# Nanobody mutations at the surface of an Hpt domain

The target was an Hpt domain-containing protein from Acidobacteriota.

Target sequence: MGTPQQAMAEALDRLWKQHHPQIVERVSQIESATRALQANELSKDQQGQANAAAHKLAGVLGTFGLTKGTVLAREAELLYAGDAEPDPGSVPRLHEIASELKVLVSSRK

Starting nanobody, numbered sequentially along the chain: QVQLVESGGGLVQAGGSLRLSCAASGFASEIIIYAWYRQAPGKEREWVAAIWPSNGLTKYADSVKGRFTISRDNAKNTVYLQMNSLKPEDTAVYYCYVLDYGDYWGQGTQVTVSA

The predicted pose of the binder on its target:
Amino acid sequence: MGTPQQAMAEALDRLWKQHHPQIVERVSQIESATRALQANELSKDQQGQANAAAHKLAGVLGTFGLTKGTVLAREAELLYAGDAEPDPGSVPRLHEIASELKVLVSSRK
Amino acid sequence: QVQLVESGGGLVQAGGSLRLSCAASGFASEIIIYAWYRQAPGKEREWVAAIWPSNGLTKYADSVKGRFTISRDNAKNTVYLQMNSLKPEDTAVYYCYVLDYGDYWGQGTQVTVSA
């Protein structure tokens, strides 16, 4: 019916749609943690959740070949890594990361 | 062409120390983050430490805090990981990671800590 390239693209698209709600949730977790950081209300639990979300997001976006998304997610992962909060000066960058991830995730289809 | 060259791995007894180095070259833009990751056999790669060259901020995983120190030599674009009080569970391949506007991984250096 189609070319091998078309069949592979369709299979990847179905897999993307299957995982898309989790991907959106992980971007939302990064965004929510950034709002909490901006408000000086970020808990250790929420920081750990944002770090884990960024880690898994880098992995899944890499699986779909979204290299820019992988780099953005990895930067967020490192900013939320460990016990130390991100510097408040990082808030604009973290918001930019979340915004770019939202665009990238929605425009893939 | 971007290159990351790790060195300093090896075999050491528990309680010992090692110092890893990663020389970064070929980057066209300013490096935003240096980091170390490690991967033990059969496990996922895990983050160990990071340093931001712009302000000197450092971060550590809970499992290495107080034992490992990340540092850099700005003039040489080299990052170091000083590993003290080593334990058998620190045995892994250690990877240098560099973020500028892309991300780059070294090929890894083996650290083996014997009981």

All structures and effects described here were computed, and none was confirmed by experiment.

## CDR3 and the residues facing the target's Leu78

L99F was predicted to diminish binding sharply relative to the starting design, which served as the first template. The binder's Leu99, in CDR3, had packed against Val71 and Glu75 on a helical stretch of the target. With phenylalanine there, the complex could not be modelled reliably. A rigid aromatic ring may have been too bulky for a space that suited a branched aliphatic side chain.

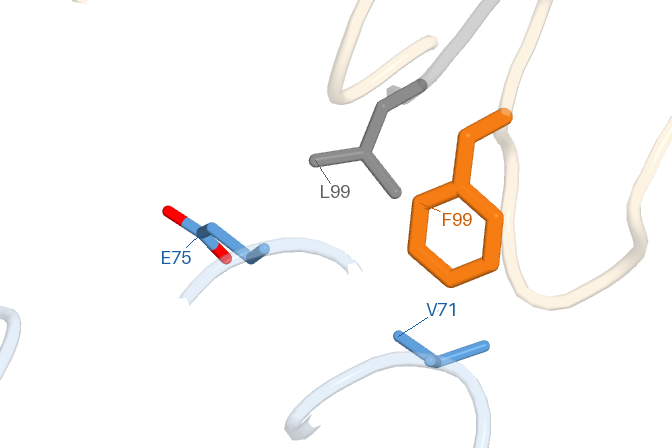
L99F beside the target's Val71 and Glu75, with the old side chain in gray, the new one in orange and target residues in blue. Dashes in these pictures mark polar contacts in a single prediction; the text counts only contacts that most of the models share.

Y97R/L99F scored far below the template. The binder's Tyr97, also in CDR3, had rested against the target's Arg74 and Leu78, and the double mutant had no dependable binding pose. Since L99F alone had already caused a large drop, this mutant revealed little about the arginine itself.

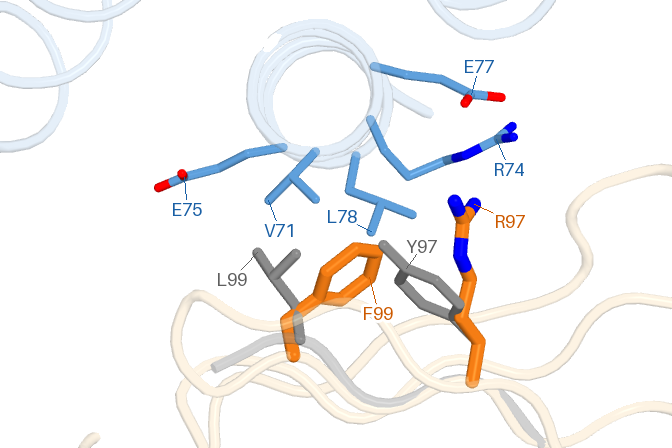
Y97R/L99F laid onto the template's pose, with the target's Val71, Arg74, Glu75, Glu77 and Leu78.

With L99T, predicted affinity fell, though less steeply than with phenylalanine. The mutant's position on the target became uncertain. Threonine is shorter and more polar than leucine, so it probably offered too little hydrocarbon to cover the target's Val71 and the nonpolar stem of Glu75.

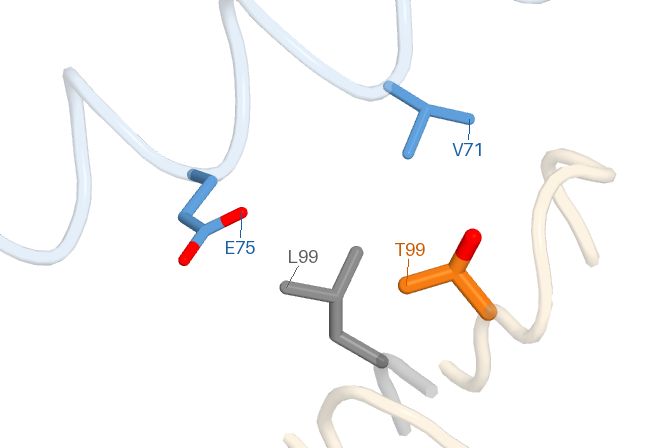
L99T with the target's Val71 and Glu75.

A35T was expected to reduce affinity greatly. The binder's Ala35, in CDR1, had packed its methyl group against the target's Leu78, and no convincing complex emerged with threonine. The binder's Ile33, Trp47, Trp52 and Tyr97 all met that same leucine, so there may have been little room for a branched side chain carrying a hydroxyl.

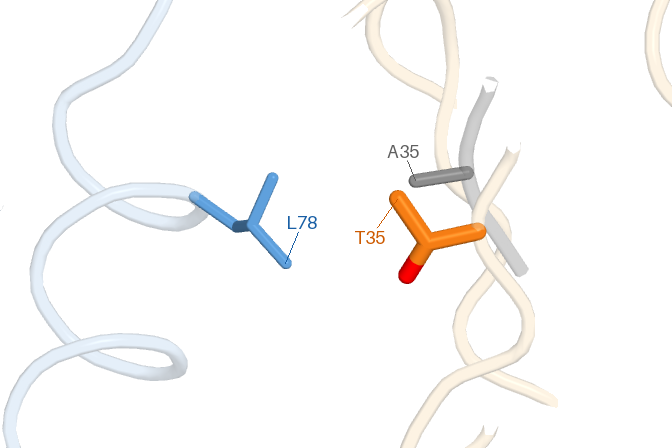
A35T with the target's Leu78.

Y97A underperformed the template in silico. Alanine removed the ring that had lain against the target's Arg74 and Leu78, and the mutant could not be placed with confidence. An aromatic ring can pack against both a leucine and the long side chain of an arginine, whereas a methyl group probably left a gap.

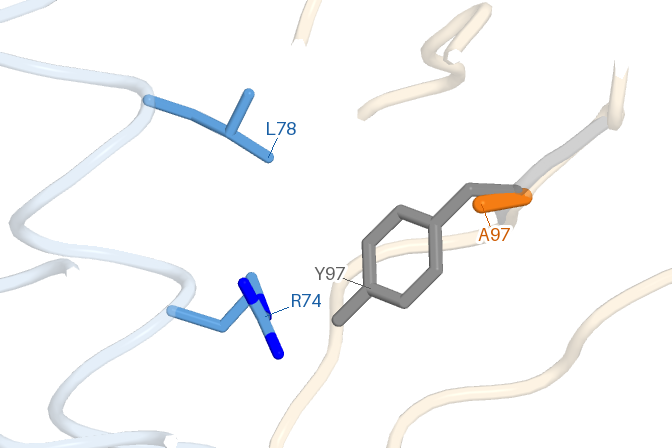
Y97A superimposed on the template's pose, with the target's Arg74 and Leu78.

A50S/Y101H scored below the template. In the binder, Ala50 of CDR2 had only grazed the target's Leu78, and Tyr101 of CDR3 had only grazed Val71, yet the mutant lacked a reliable pose. Those faint contacts did not explain the loss. Both replacements were more polar, but neither was tested alone, so the effect could not be assigned to one of them.

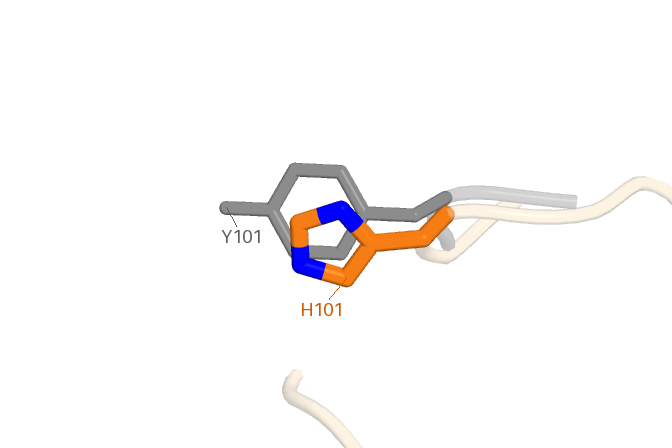
Y101H laid onto the template's pose, with no target residue near enough to be drawn.

Y97R, now on its own, was predicted to diminish binding severely. The packing of the binder's Tyr97 on the target's Arg74 and Leu78 gave way to an uncertain complex. The likely problem was a positive charge placed beside another arginine and a hydrophobic leucine. That would also explain why arginine fared worse here than alanine, which merely took away the ring.

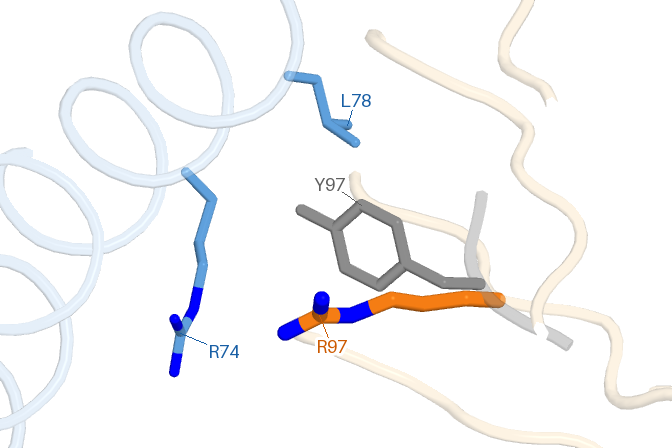
Y97R with the target's Arg74 and Leu78.

## CDR1 and the edge of CDR3

I33V was predicted to boost binding and became the new template. Like the isoleucine before it, the binder's Val33 in CDR1 packed on the target's Leu78, but the contacts around it shifted. The binder's Ile32 now packed on the target's Glu75, Trp52 formed a hydrogen bond to that glutamate, and Lys59 packed on Leu79.

In exchange, the binder's Trp47, Tyr97 and Asp103 lost their packing on the target's Gly82, Arg74 and Val71, respectively. Trimming one carbon while keeping a branched hydrophobic side chain may have let CDR1 and CDR2 settle more favorably against the helix.

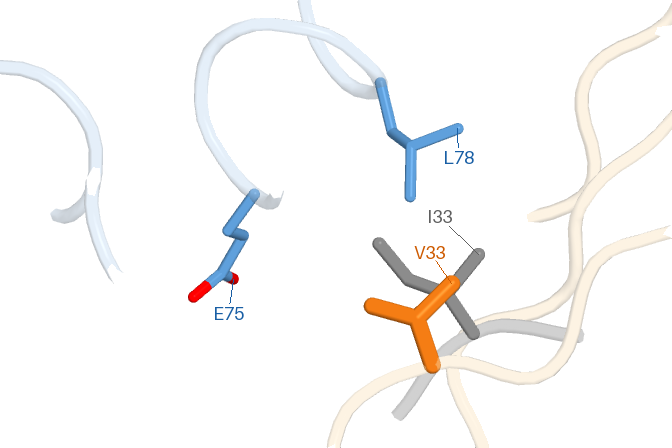
I33V with the target's Glu75 and Leu78.

D100S outperformed the I33V template in silico and was carried forward with it. Position 100 of the binder, in CDR3, made only marginal contact with the target's Val71 as either aspartate or serine, so the contacts did not account for the gain. Removing a negative charge may have helped against a surface bearing acidic residues such as Glu75, but this remained a conjecture.

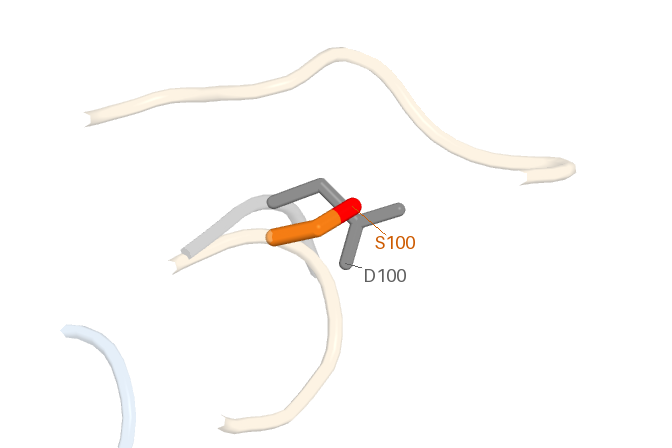
D100S, with no target residue close enough to be shown.

## CDR2 and the target's loop

With K59G, predicted affinity fell far below that of the I33V/D100S template. The binder's Lys59, in CDR2, had packed on the target's Leu78 and Leu79 and made hydrogen bonds to the backbone of Leu79 and Ala81, where the helix gave way to a loop. The glycine mutant yielded no trustworthy pose. Lysine plausibly suited this site because its hydrocarbon stem could lie on the leucines while its amino group reached backbone carbonyls. Glycine could do neither.

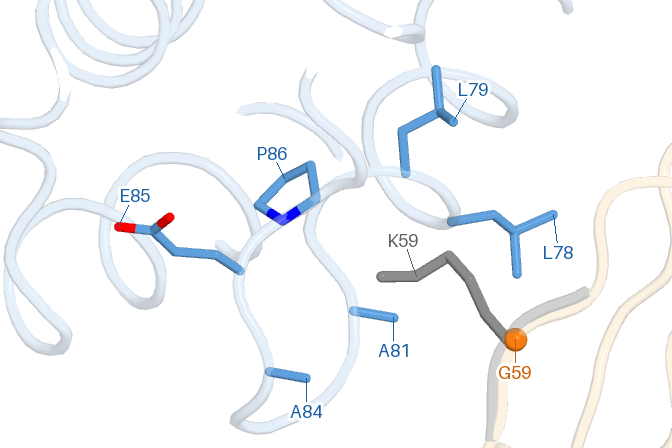
K59G overlaid on the template's pose, with the target's Leu78, Leu79, Ala81, Ala84, Glu85 and Pro86.

L57Y/G102A was expected to enhance affinity, and both mutations joined I33V/D100S in the template. The binder's Leu57, in CDR2, had only brushed the target's Leu79, Asp87 and Ser90. Tyr57 packed on Leu79 and Asp87 and formed a hydrogen bond to the backbone of Asp87, while the binder's Lys59 gained one to the backbone of the target's Ala84.

In CDR3, Ala102 remained as loosely associated with the target's Thr67 and Val71 as glycine had been. The new contacts pointed toward the tyrosine, whose ring and hydroxyl suited a partly nonpolar, partly polar site. However, no mutant separated the two changes, and the gain belonged to the pair.

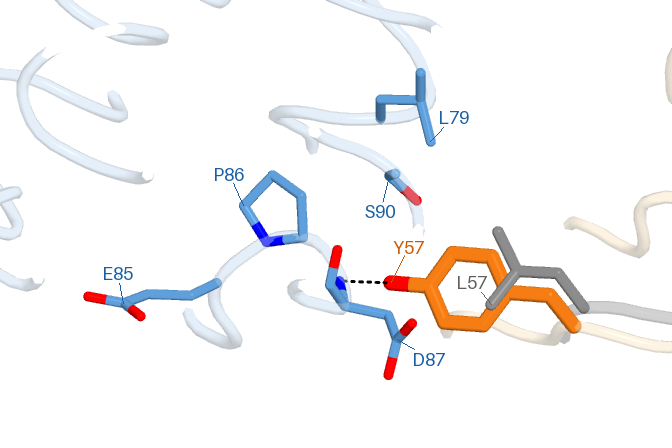
L57Y with the target's Leu79, Glu85, Pro86, Asp87 and Ser90.

## CDR1 and CDR3 along the target's helix

L99M scored far below the updated template. The binder's Leu99 by then packed on the target's Val71, Arg74 and Glu75, and methionine reached the same residues. The only contact lost was the packing of the binder's Ile32 on the target's Glu75, which hardly explained so large a drop. Methionine is hydrophobic but unbranched and flexible, so it may have fitted the site less snugly than leucine.

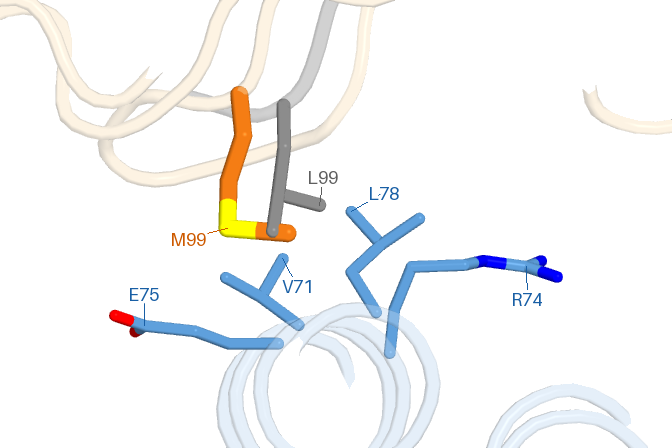
L99M with the target's Val71, Arg74, Glu75 and Leu78.

V33P was expected to reduce affinity drastically. The binder's Val33 had packed on the target's Leu78, whereas the proline mutant could not be positioned with any certainty. Proline is close to valine in size, but it restricts the backbone and lacks an amide hydrogen. It may therefore have distorted the part of CDR1 that faced the target.

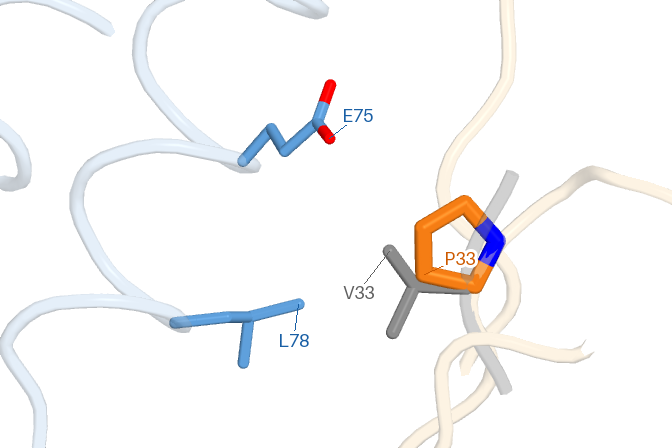
V33P with the target's Glu75 and Leu78.

Y97W scored about level with the template and was not adopted. The binder's Tyr97 now lay only lightly against the target's Arg74 and Leu78, and the larger tryptophan packed on both. The binder's Trp52 also gained packing on the target's Glu75, as did Lys59 on Leu78.

Against this, the binder's Val33 lost its packing on the target's Leu78, and Asp103 lost a salt bridge that it made with Arg74 in the template. The gains and losses seemed to cancel. Taken with the alanine and arginine mutants, this suggested that position 97 needed an aromatic ring but gained nothing from a larger one.

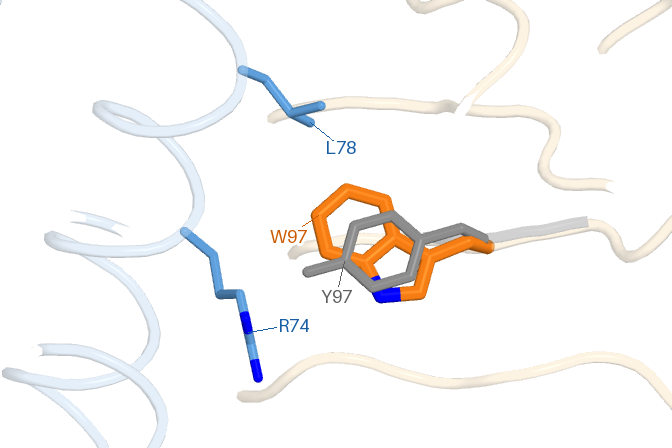
Y97W with the target's Arg74 and Leu78.

V33K underperformed the template by a wide margin in silico. Lysine replaced the compact binder side chain that had packed on the target's Leu78, and no well-defined complex resulted. The target's Glu75 might have seemed an attractive partner for a positive charge, but a long, charged side chain was probably hard to accommodate beside the leucine.

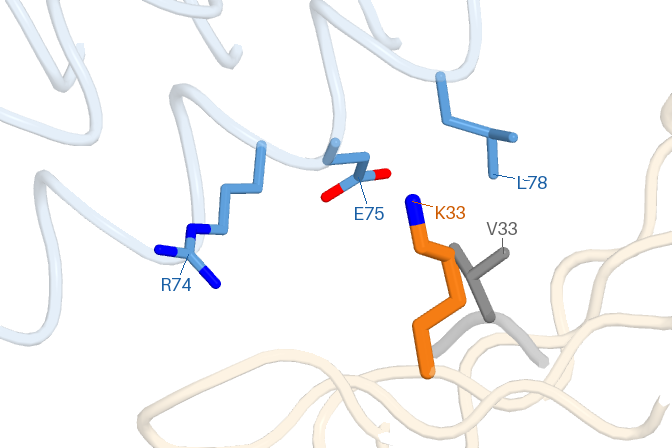
V33K with the target's Arg74, Glu75 and Leu78.

L99I left predicted affinity essentially unchanged, so the template kept its leucine. Isoleucine preserved the packing on the target's Val71, Arg74 and Glu75. The binder's Val33 gained packing on the target's Glu75 and Lys59 on Leu78, while Ile32 lost its contact with Glu75.

That last contact had also disappeared with L99M, so its loss alone was unlikely to explain methionine's result. Across all the mutants at position 99, the simplest inference was a preference for a branched aliphatic side chain of leucine's size.

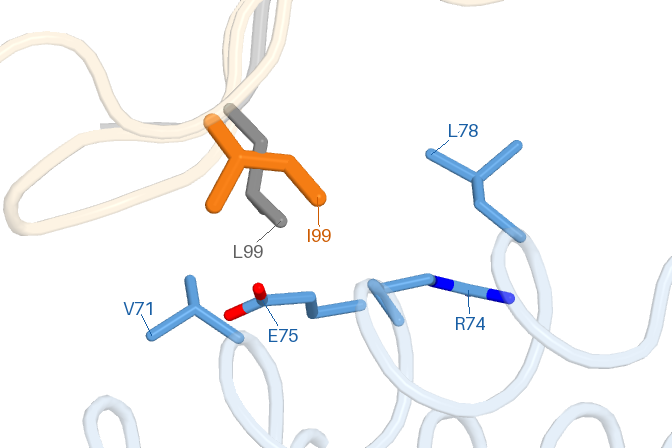
L99I with the target's Val71, Arg74, Glu75 and Leu78.

## The whole interface

The best design carried I33V/L57Y/D100S/G102A. It scored far above the starting nanobody, and its interface was predicted with confidence.

Its sequence was: QVQLVESGGGLVQAGGSLRLSCAASGFASEIIVYAWYRQAPGKEREWVAAIWPSNGYTKYADSVKGRFTISRDNAKNTVYLQMNSLKPEDTAVYYCYVLSYADYWGQGTQVTVSA

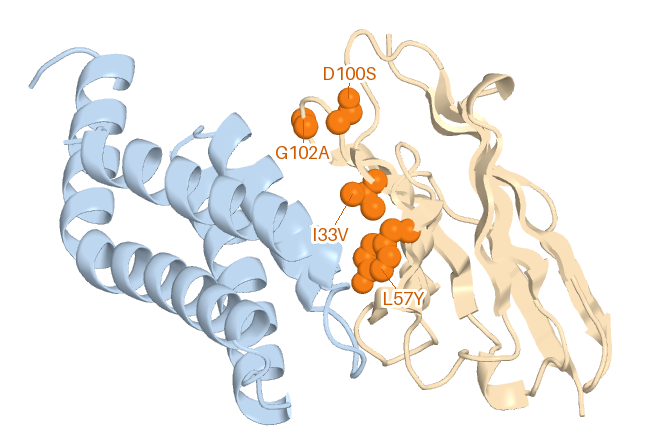
The final complex, with the target in pale blue, the binder in pale orange and the side chains that differ from the start as orange spheres.

The predictions favored a close, uncharged fit around the target's Leu78, supplied by the binder's Val33, Trp47 and Trp52. Valine did best among the residues tried at position 33, and alanine was preferred to threonine at 35. Toward the target's Val71, Arg74 and Glu75, the binder did best with tyrosine or tryptophan at 97 and leucine or isoleucine at 99. The binder's Asp103 paired with the target's Arg74, while Ile32 and Trp52 engaged Glu75.

At the target's Leu79 and the loop beyond it, the predictions favored side chains that could both pack and form hydrogen bonds to the backbone: the binder's Lys59, and Tyr57 as tested together with Ala102. Serine was preferred to aspartate at binder position 100. The binder's Asp62 remained close to the target's Asp83, a like-charge pairing that no mutant examined.

The changes to avoid in the binder, on these predictions, were a positive charge at 33 or 97, proline at 33, threonine at 35, the A50S/Y101H pair, loss of the side chain at 59 or the ring at 97, and phenylalanine, threonine or methionine at 99.